# Side-chain changes in a minibinder modelled against a Micrococcaceae glyoxalase

## The starting design

The starting design was an 86-residue minibinder that laid two helices against a glyoxalase from Micrococcaceae.

Target sequence: MPSGEPYESAPAETEFGLGLHHVQLALPLGGEDACREFYVGVLGLTEVQKPLVLAARGGLWVRADNLEIHLGVEEDFRPQKKAHPGILVANIDALSHRLEAHGHALEWDANFPGMRRFYVWDNNGNRLEFLSPQARN

Starting binder sequence: MTEFERQKAELERIDEALFQMSTLVMFMFQGLNTMLFTGDSEDLTEEEIKAKIEFLRSVQKFLDGLESAVFKIYEEVKAREKEAAQ

Structure prediction before any mutation:
Amino acid sequence: MPSGEPYESAPAETEFGLGLHHVQLALPLGGEDACREFYVGVLGLTEVQKPLVLAARGGLWVRADNLEIHLGVEEDFRPQKKAHPGILVANIDALSHRLEAHGHALEWDANFPGMRRFYVWDNNGNRLEFLSPQARN
Amino acid sequence: MTEFERQKAELERIDEALFQMSTLVMFMFQGLNTMLFTGDSEDLTEEEIKAKIEFLRSVQKFLDGLESAVFKIYEEVKAREKEAAQ
Repeated sequence: MPSGEPYESAPAETEFGLGLHHVQLALPLGGEDACREFYVGVLGLTEVQKPLVLAARGGLWVRADNLEIHLGVEEDFRPQKKAHPGILVANIDALSHRLEAHGHALEWDANFPGMRRFYVWDNNGNRLEFLSPQARN
Repeated sequence: MTEFERQKAELERIDEALFQMSTLVMFMFQGLNTMLFTGDSEDLTEEEIKAKIEFLRSVQKFLDGLESAVFKIYEEVKAREKEAAQ
């Protein structure tokens, strides 16, 4: 800073007005039906039309309330082992039972204080984390 | 600009507006769902918050229907353009 004064304090956490619009995940060429089976058929998300100028591309967009996921075709697709979205869920027990009923193995984890959570993999191997606050008491 | 190009541009403007409205609806969902998760409801009951969420779901479903209609018309314009160029 040119004045020799300390740099002004960091902006307040809401100063820029940040919010999450969507999560981008990838899928292999030809993997769209596997994604529909998982995200639409099992999770119950709605497949939505892409913008007109993007509609000719492969992949799909899915949405429920304020959750939007864009699944884009990636040549040489390999699912990430660590990188994944964390998704809040109100009724985590109902979701876990539905996923298991459709043959998806869950990895429950107790290491996040105050949260109940599990990991699950979509039909193309992308890892997802679903979590809910623990009930008080 | 051809007539087809004009029609596509108008549909693209409508499409953009529909996505902007869907983004606003998503911001409203974000606020209401946060109230449910935290219990910090700004004097709304849980029932009132859930009713607002169901209203927003109806609005989003209507927007999704409009987007599908615009997409269908856009594809028809593209098909006519391709045929006229043969």

All structures and effects on binding described here were computed, and none was tested by experiment.

Binder helix 1 ran from the target's short helix at Leu52, past target His21 and the Asp65–Asn66 loop, to a largely nonpolar patch around target Leu88 and Pro133. Helix 2 lay alongside, meeting target Asp65, Arg63, Gln49 and Leu52. Each round made several changes to the binder and was compared with the parent, the best design up to that point.

## The contact face of helix 1

Round 1 changed Asp15 to Met and Gln30 to Asp, a pair predicted to be strongly affinity-reducing. Asp15 had hydrogen-bonded to the backbone of target Leu52, which a methionine side chain is poorly equipped to do, and Gln30 had rested against target Asn66. The variant could not be placed reliably on the target, so its contacts were unknown.

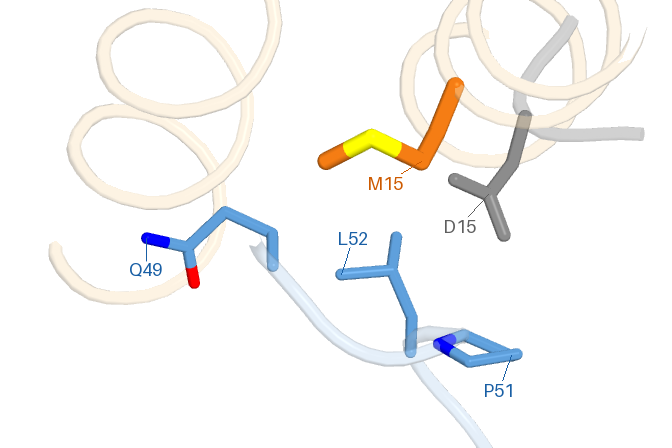
Asp15 to Met near target Gln49, Pro51 and Leu52, with the old side chain gray, the new one orange and target residues blue. Throughout, dashed lines are the polar contacts of just the one model drawn; only those that persist from model to model count as bonds in the text.

Round 2 changed Phe29 to Leu, Glu67 to Ala and Glu83 to Ala, with a predicted effect unfavorable for binding. Phe29 had covered target Asp65 and Asn66, whereas leucine only grazed them, and binder Asn33 lost its hydrogen bond to that asparagine. Ala67 scarcely reached target Gln49, and position 83 lay outside the interface. A loosened hold on the loop was a plausible cause.

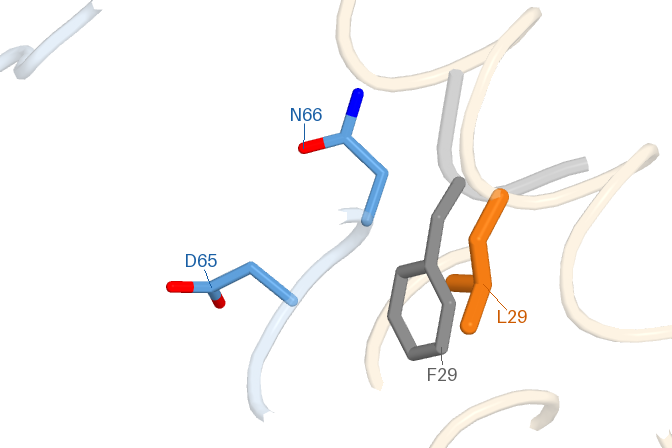
Phe29 to Leu beside target Asp65 and Asn66.

With Phe4 to Tyr, Phe29 to Leu and Phe37 to Met in round 3, predicted affinity fell. Position 4 made no lasting contact. Leu29 kept target Asp65 but lost Asn66. Phe37 had lain against target Leu88, Val89, Ala90 and Pro133, while methionine merely brushed Leu88 and Ala90, suggesting that a flexible chain covered this patch less well than a flat ring.

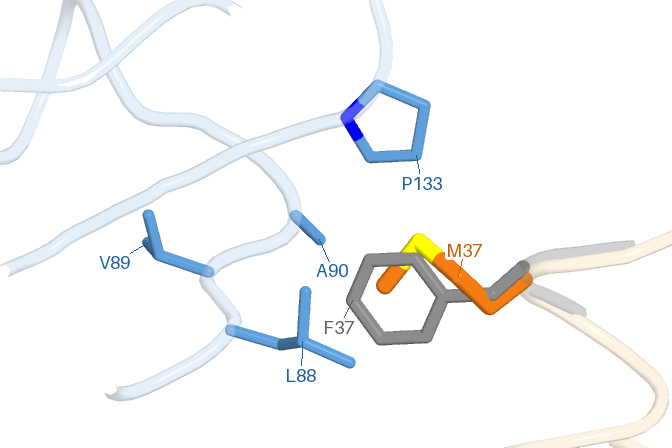
Phe37 to Met at target Leu88, Val89, Ala90 and Pro133.

With Phe19 to Gly, Phe37 to Tyr and Gln60 to Trp in round 4, modelled binding was far weaker than for the parent. No trustworthy complex emerged. Glycine removed the ring that had lain against target Lys50, Pro51 and Trp61, while the other changes added a hydroxyl at the nonpolar patch and bulk beside target Arg63. Any of these could have contributed.

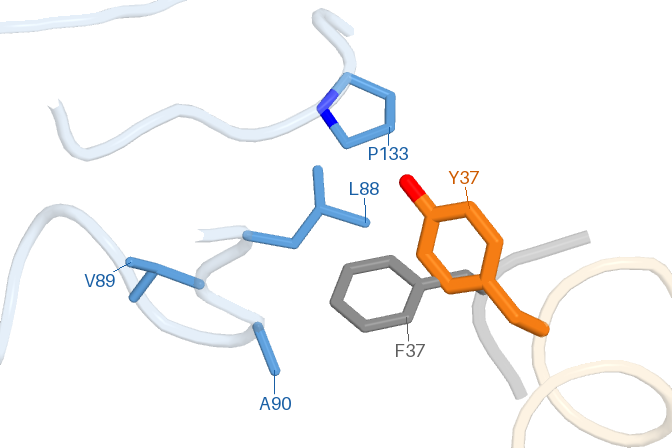
Phe37 to Tyr at target Leu88, Val89, Ala90 and Pro133.

In round 5, Asp15 to Gly, Phe37 to Leu and Ile53 to Val were together predicted to be strongly affinity-reducing. The binder's placement was again uncertain. Binder Ile53 had made no steady contact, so suspicion fell on the lost ring at 37 and on Gly15, which removed the hydrogen-bonding side chain and may have destabilized the helix.

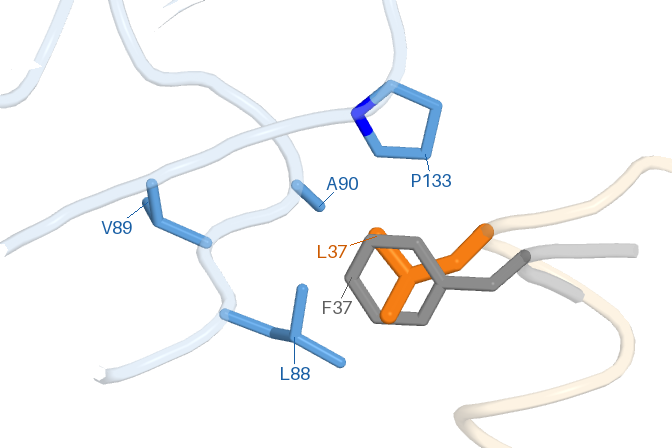
Phe37 to Leu at target Leu88, Val89, Ala90 and Pro133.

## The center, around target His21, Arg63 and Glu68

Round 6 changed Glu12 to Leu, Met26 to Lys and Gln60 to Met, with a predicted effect favorable for binding. Met26 had simply rested against target Arg63, Asn66 and Glu68. Lysine formed a salt bridge with Glu68 and hydrogen-bonded to target His21, including its backbone. Leu12 kept target Leu52 but lost Val53, and Met60 stayed against target Arg63. Pairing the target's carboxylate was the likeliest source of the gain, although no variant isolated it. All three changes entered the parent.

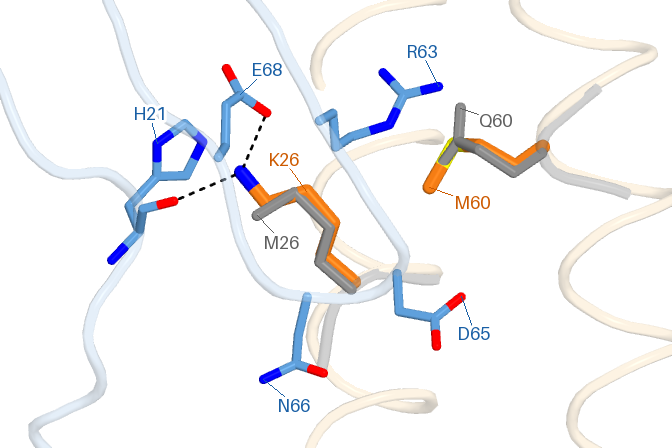
Met26 to Lys and Gln60 to Met near target His21, Arg63, Asn66 and Glu68.

With Lys26 to Arg and Val70 to Glu in round 7, predicted affinity fell. Arginine kept the salt bridge to target Glu68 and hydrogen-bonded to the backbone of His21 and Asn66, but its charge lay close to target Arg63. Glu70 pressed a charged side chain against target Leu52, which valine had only skimmed, and binder Glu67 lost target Gln49. Either new side chain may have fitted poorly.

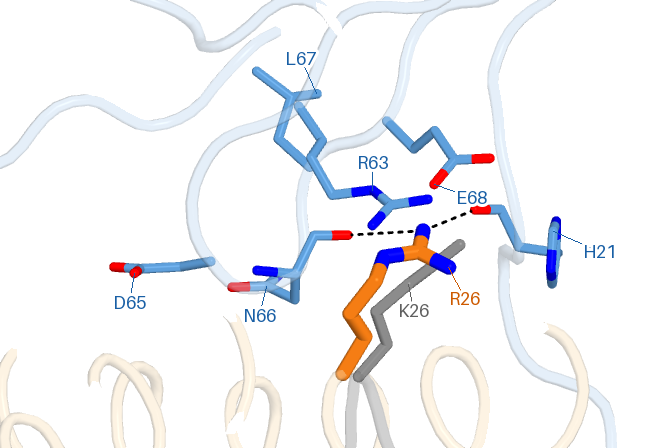
Lys26 to Arg among target His21, Arg63, Asn66 and Glu68.

With Thr23 to His, Lys26 to His and Asp64 to Trp in round 8, binding was expected to be far weaker than for the parent. The complex could not be modelled with confidence. The changes replaced the threonine that had hydrogen-bonded to target His21 and the partners of target Glu68 and Arg63, so bulky, largely uncharged rings probably disrupted this polar center.

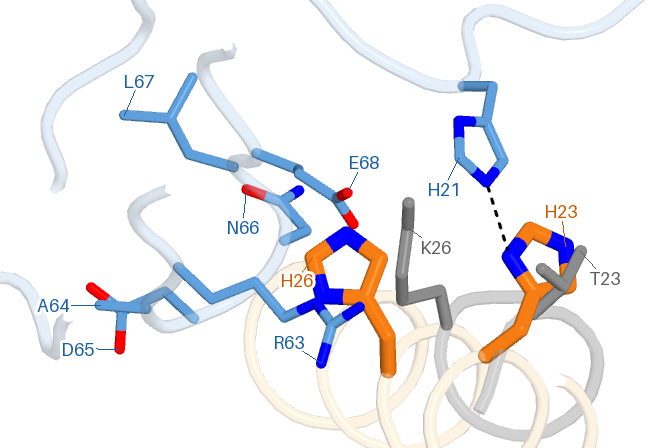
Thr23 to His and Lys26 to His near target His21, Arg63 and Glu68.

## Helix 2 and the flanking contacts

In round 9, Ser22 to Val and Glu67 to Ala were together predicted to be affinity-enhancing. Ser22 had made no regular contact, and valine lightly touched target Arg63. Ala67 still met target Gln49, and binder Asp64 gained contact with target Val48. These modest shifts did not clearly explain the gain. Because Ala67 had also appeared in round 2, its benefit, if any, depended on the accompanying changes. Val22 and Ala67 were both carried forward.

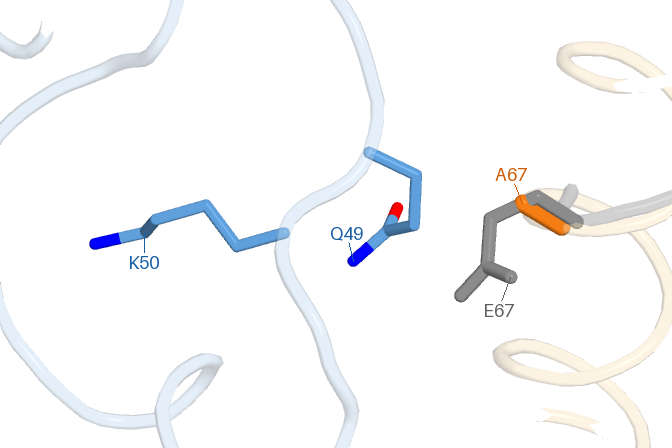
Glu67 to Ala beside target Gln49 and Lys50.

Round 10 changed Leu12 to Met, Phe37 to Tyr and Ser68 to Tyr, with a computed effect unfavorable for binding. Met12 added contact with target Val53, but Tyr37 lost target Pro133 while keeping Leu88 and Ala90. Tyr68, like the serine, only grazed target Gln49, and binder Ala67 lost that contact. The hydroxyl at 37 may have hindered the ring from seating fully.

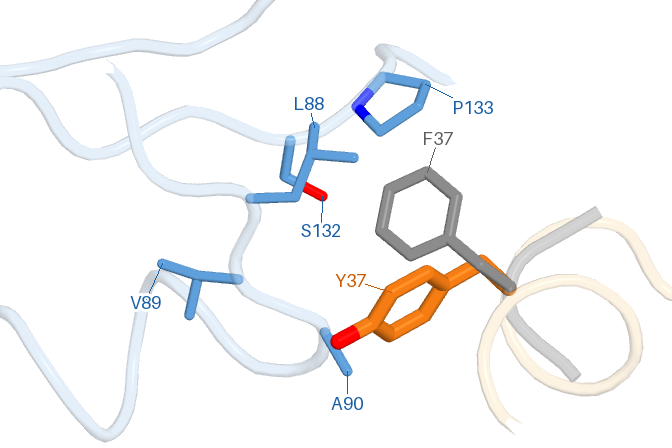
Phe37 to Tyr near target Leu88, Ala90 and Pro133.

With Phe37 to Leu, Arg57 to Met and Ala67 to Thr in round 11, predicted affinity fell sharply. Leu37 left the nonpolar patch, Met57 touched target Asp65 without arginine's salt bridge, and Thr67 scarcely met target Gln49. Binder Asn33 lost its hydrogen bonds to the loop, while Gln30 moved from target Asn66 to the backbone of target Leu18. This end of the binder appeared to have shifted.

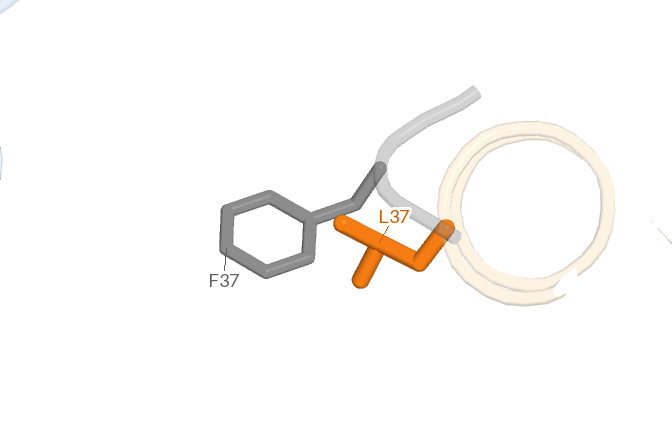
Phe37 to Leu, with the old binder laid onto the new pose and no target residue close enough to draw.

With Asp15 to His, Phe29 to Lys and Asp64 to Ala in round 12, modelled binding was far weaker than for the parent. No dependable arrangement was found. The changes removed the carboxylate at the target Leu52 backbone, the ring over the target's loop and the salt bridge to target Arg63, and their shares could not be separated.

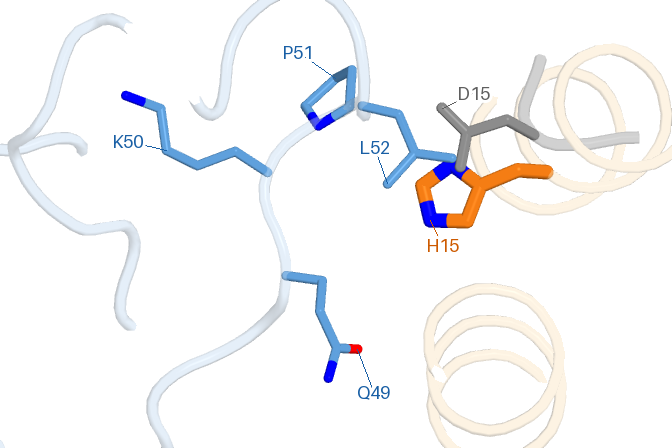
Asp15 to His near target Lys50, Pro51 and Leu52.

## Polar and aromatic positions along helix 1

In round 13, Thr23 to Asp, Lys26 to Arg and Phe29 to Leu were together predicted to be affinity-reducing. Asp23 kept the hydrogen bond to target His21 but lost threonine's close packing. Arg26 retained the bridge to target Glu68 and sat near Arg63, as lysine also did in this parent, so charge repulsion alone was an unlikely explanation. Both Arg26 and Leu29 lost target Asn66, and binder Asn33 no longer hydrogen-bonded to it.

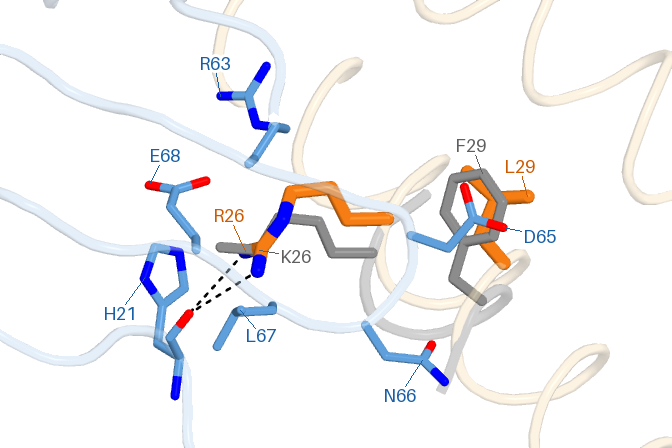
Lys26 to Arg and Phe29 to Leu near target His21, Arg63, Asp65, Asn66 and Glu68.

Round 14 changed Asn33 to Gln, Phe37 to Ala and Arg57 to Lys, with an expected effect unfavorable for binding. Gln33 hydrogen-bonded to target Asn66 but no longer to Asp65, and Ala37 did not reach the patch. Lys57 failed to reproduce the salt bridge to target Asp65, perhaps for lack of reach. Binder Phe29 and Gln30 also came away from the loop.

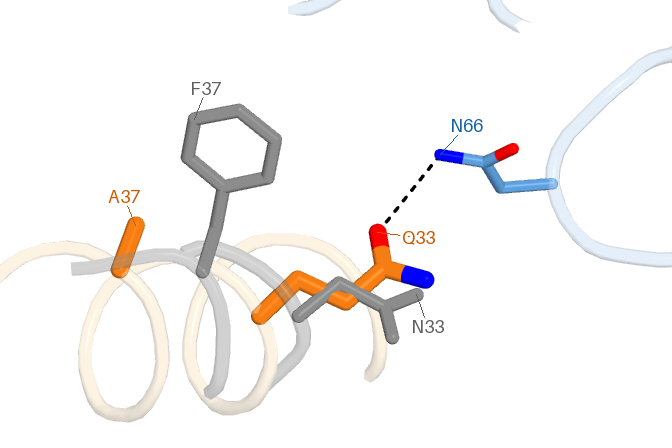
Asn33 to Gln and Phe37 to Ala, with target Asn66 drawn and the old binder laid onto the new pose.

With Phe19 to Leu, Phe29 to Leu and Phe37 to Tyr in round 15, computed affinity fell. Leu19 kept target Pro51 but lost Lys50 and Trp61, Leu29 again lost target Asn66, and Tyr37 again lost target Pro133. Each replacement appeared to cover less of the target than phenylalanine had.

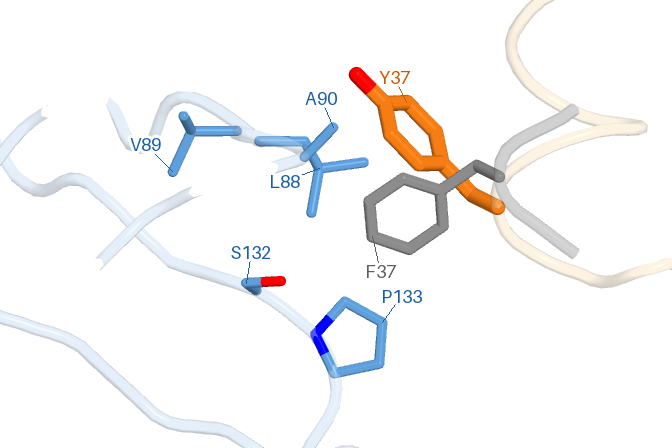
Phe37 to Tyr near target Leu88, Ala90 and Pro133.

With Phe19 to Lys and Ser68 to Asn in round 16, predicted binding was weaker than for the parent. Lys19, like leucine, retained only target Pro51. Asn68 remained marginal at target Gln49, while binder Asp64 and Ala67 lost target Val48 and Gln49, respectively. Loss of the ring at 19 was the more plausible cause.

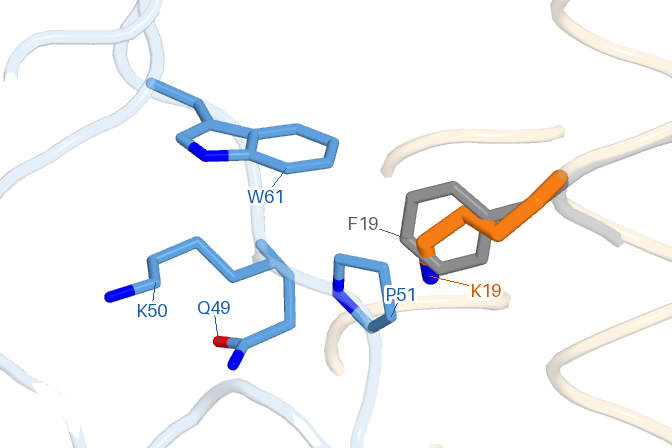
Phe19 to Lys near target Lys50, Pro51 and Trp61.

## The resulting interface

The best design came from round 9 and carried Glu12 to Leu, Ser22 to Val, Met26 to Lys, Gln60 to Met and Glu67 to Ala. It had a confidently modelled interface and was predicted to bind far better than the starting design.

Final binder sequence: MTEFERQKAELLRIDEALFQMVTLVKFMFQGLNTMLFTGDSEDLTEEEIKAKIEFLRSVMKFLDGLASAVFKIYEEVKAREKEAAQ

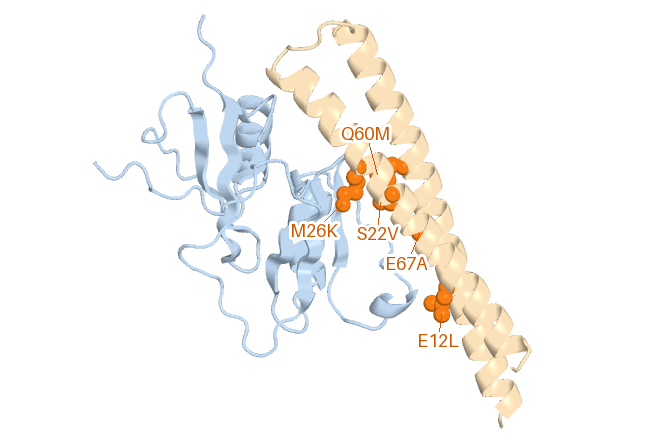
The final complex, with the target pale blue, the binder pale orange and side chains that differ from the start as orange spheres.

Because changes always came in groups, preferences at single positions remained inferences. The predictions favored phenylalanine at binder positions 19, 29 and 37, covering target Pro51 and Trp61, the Asp65–Asn66 loop, and the Leu88–Ala90–Pro133 patch, respectively. Among these rings, they favored matched polar partners: Asp15 for the target Leu52 backbone, Thr23 for target His21, Lys26 for target Glu68 and His21, Asn33 and Arg57 for the loop, and Asp64 for target Arg63. Nonpolar side chains were preferred at binder positions 12, 22, 60 and 67, with Val70, Phe71 and Tyr74 lying against target Leu52.

The predictions argued against replacing Asp15 or Asp64, trading the three phenylalanines of helix 1 for smaller or charged side chains, or breaking the salt bridges. Even conservative substitutions, namely Tyr at 37, Arg at 26 and Lys at 57, appeared only in designs predicted to bind more weakly than their parent.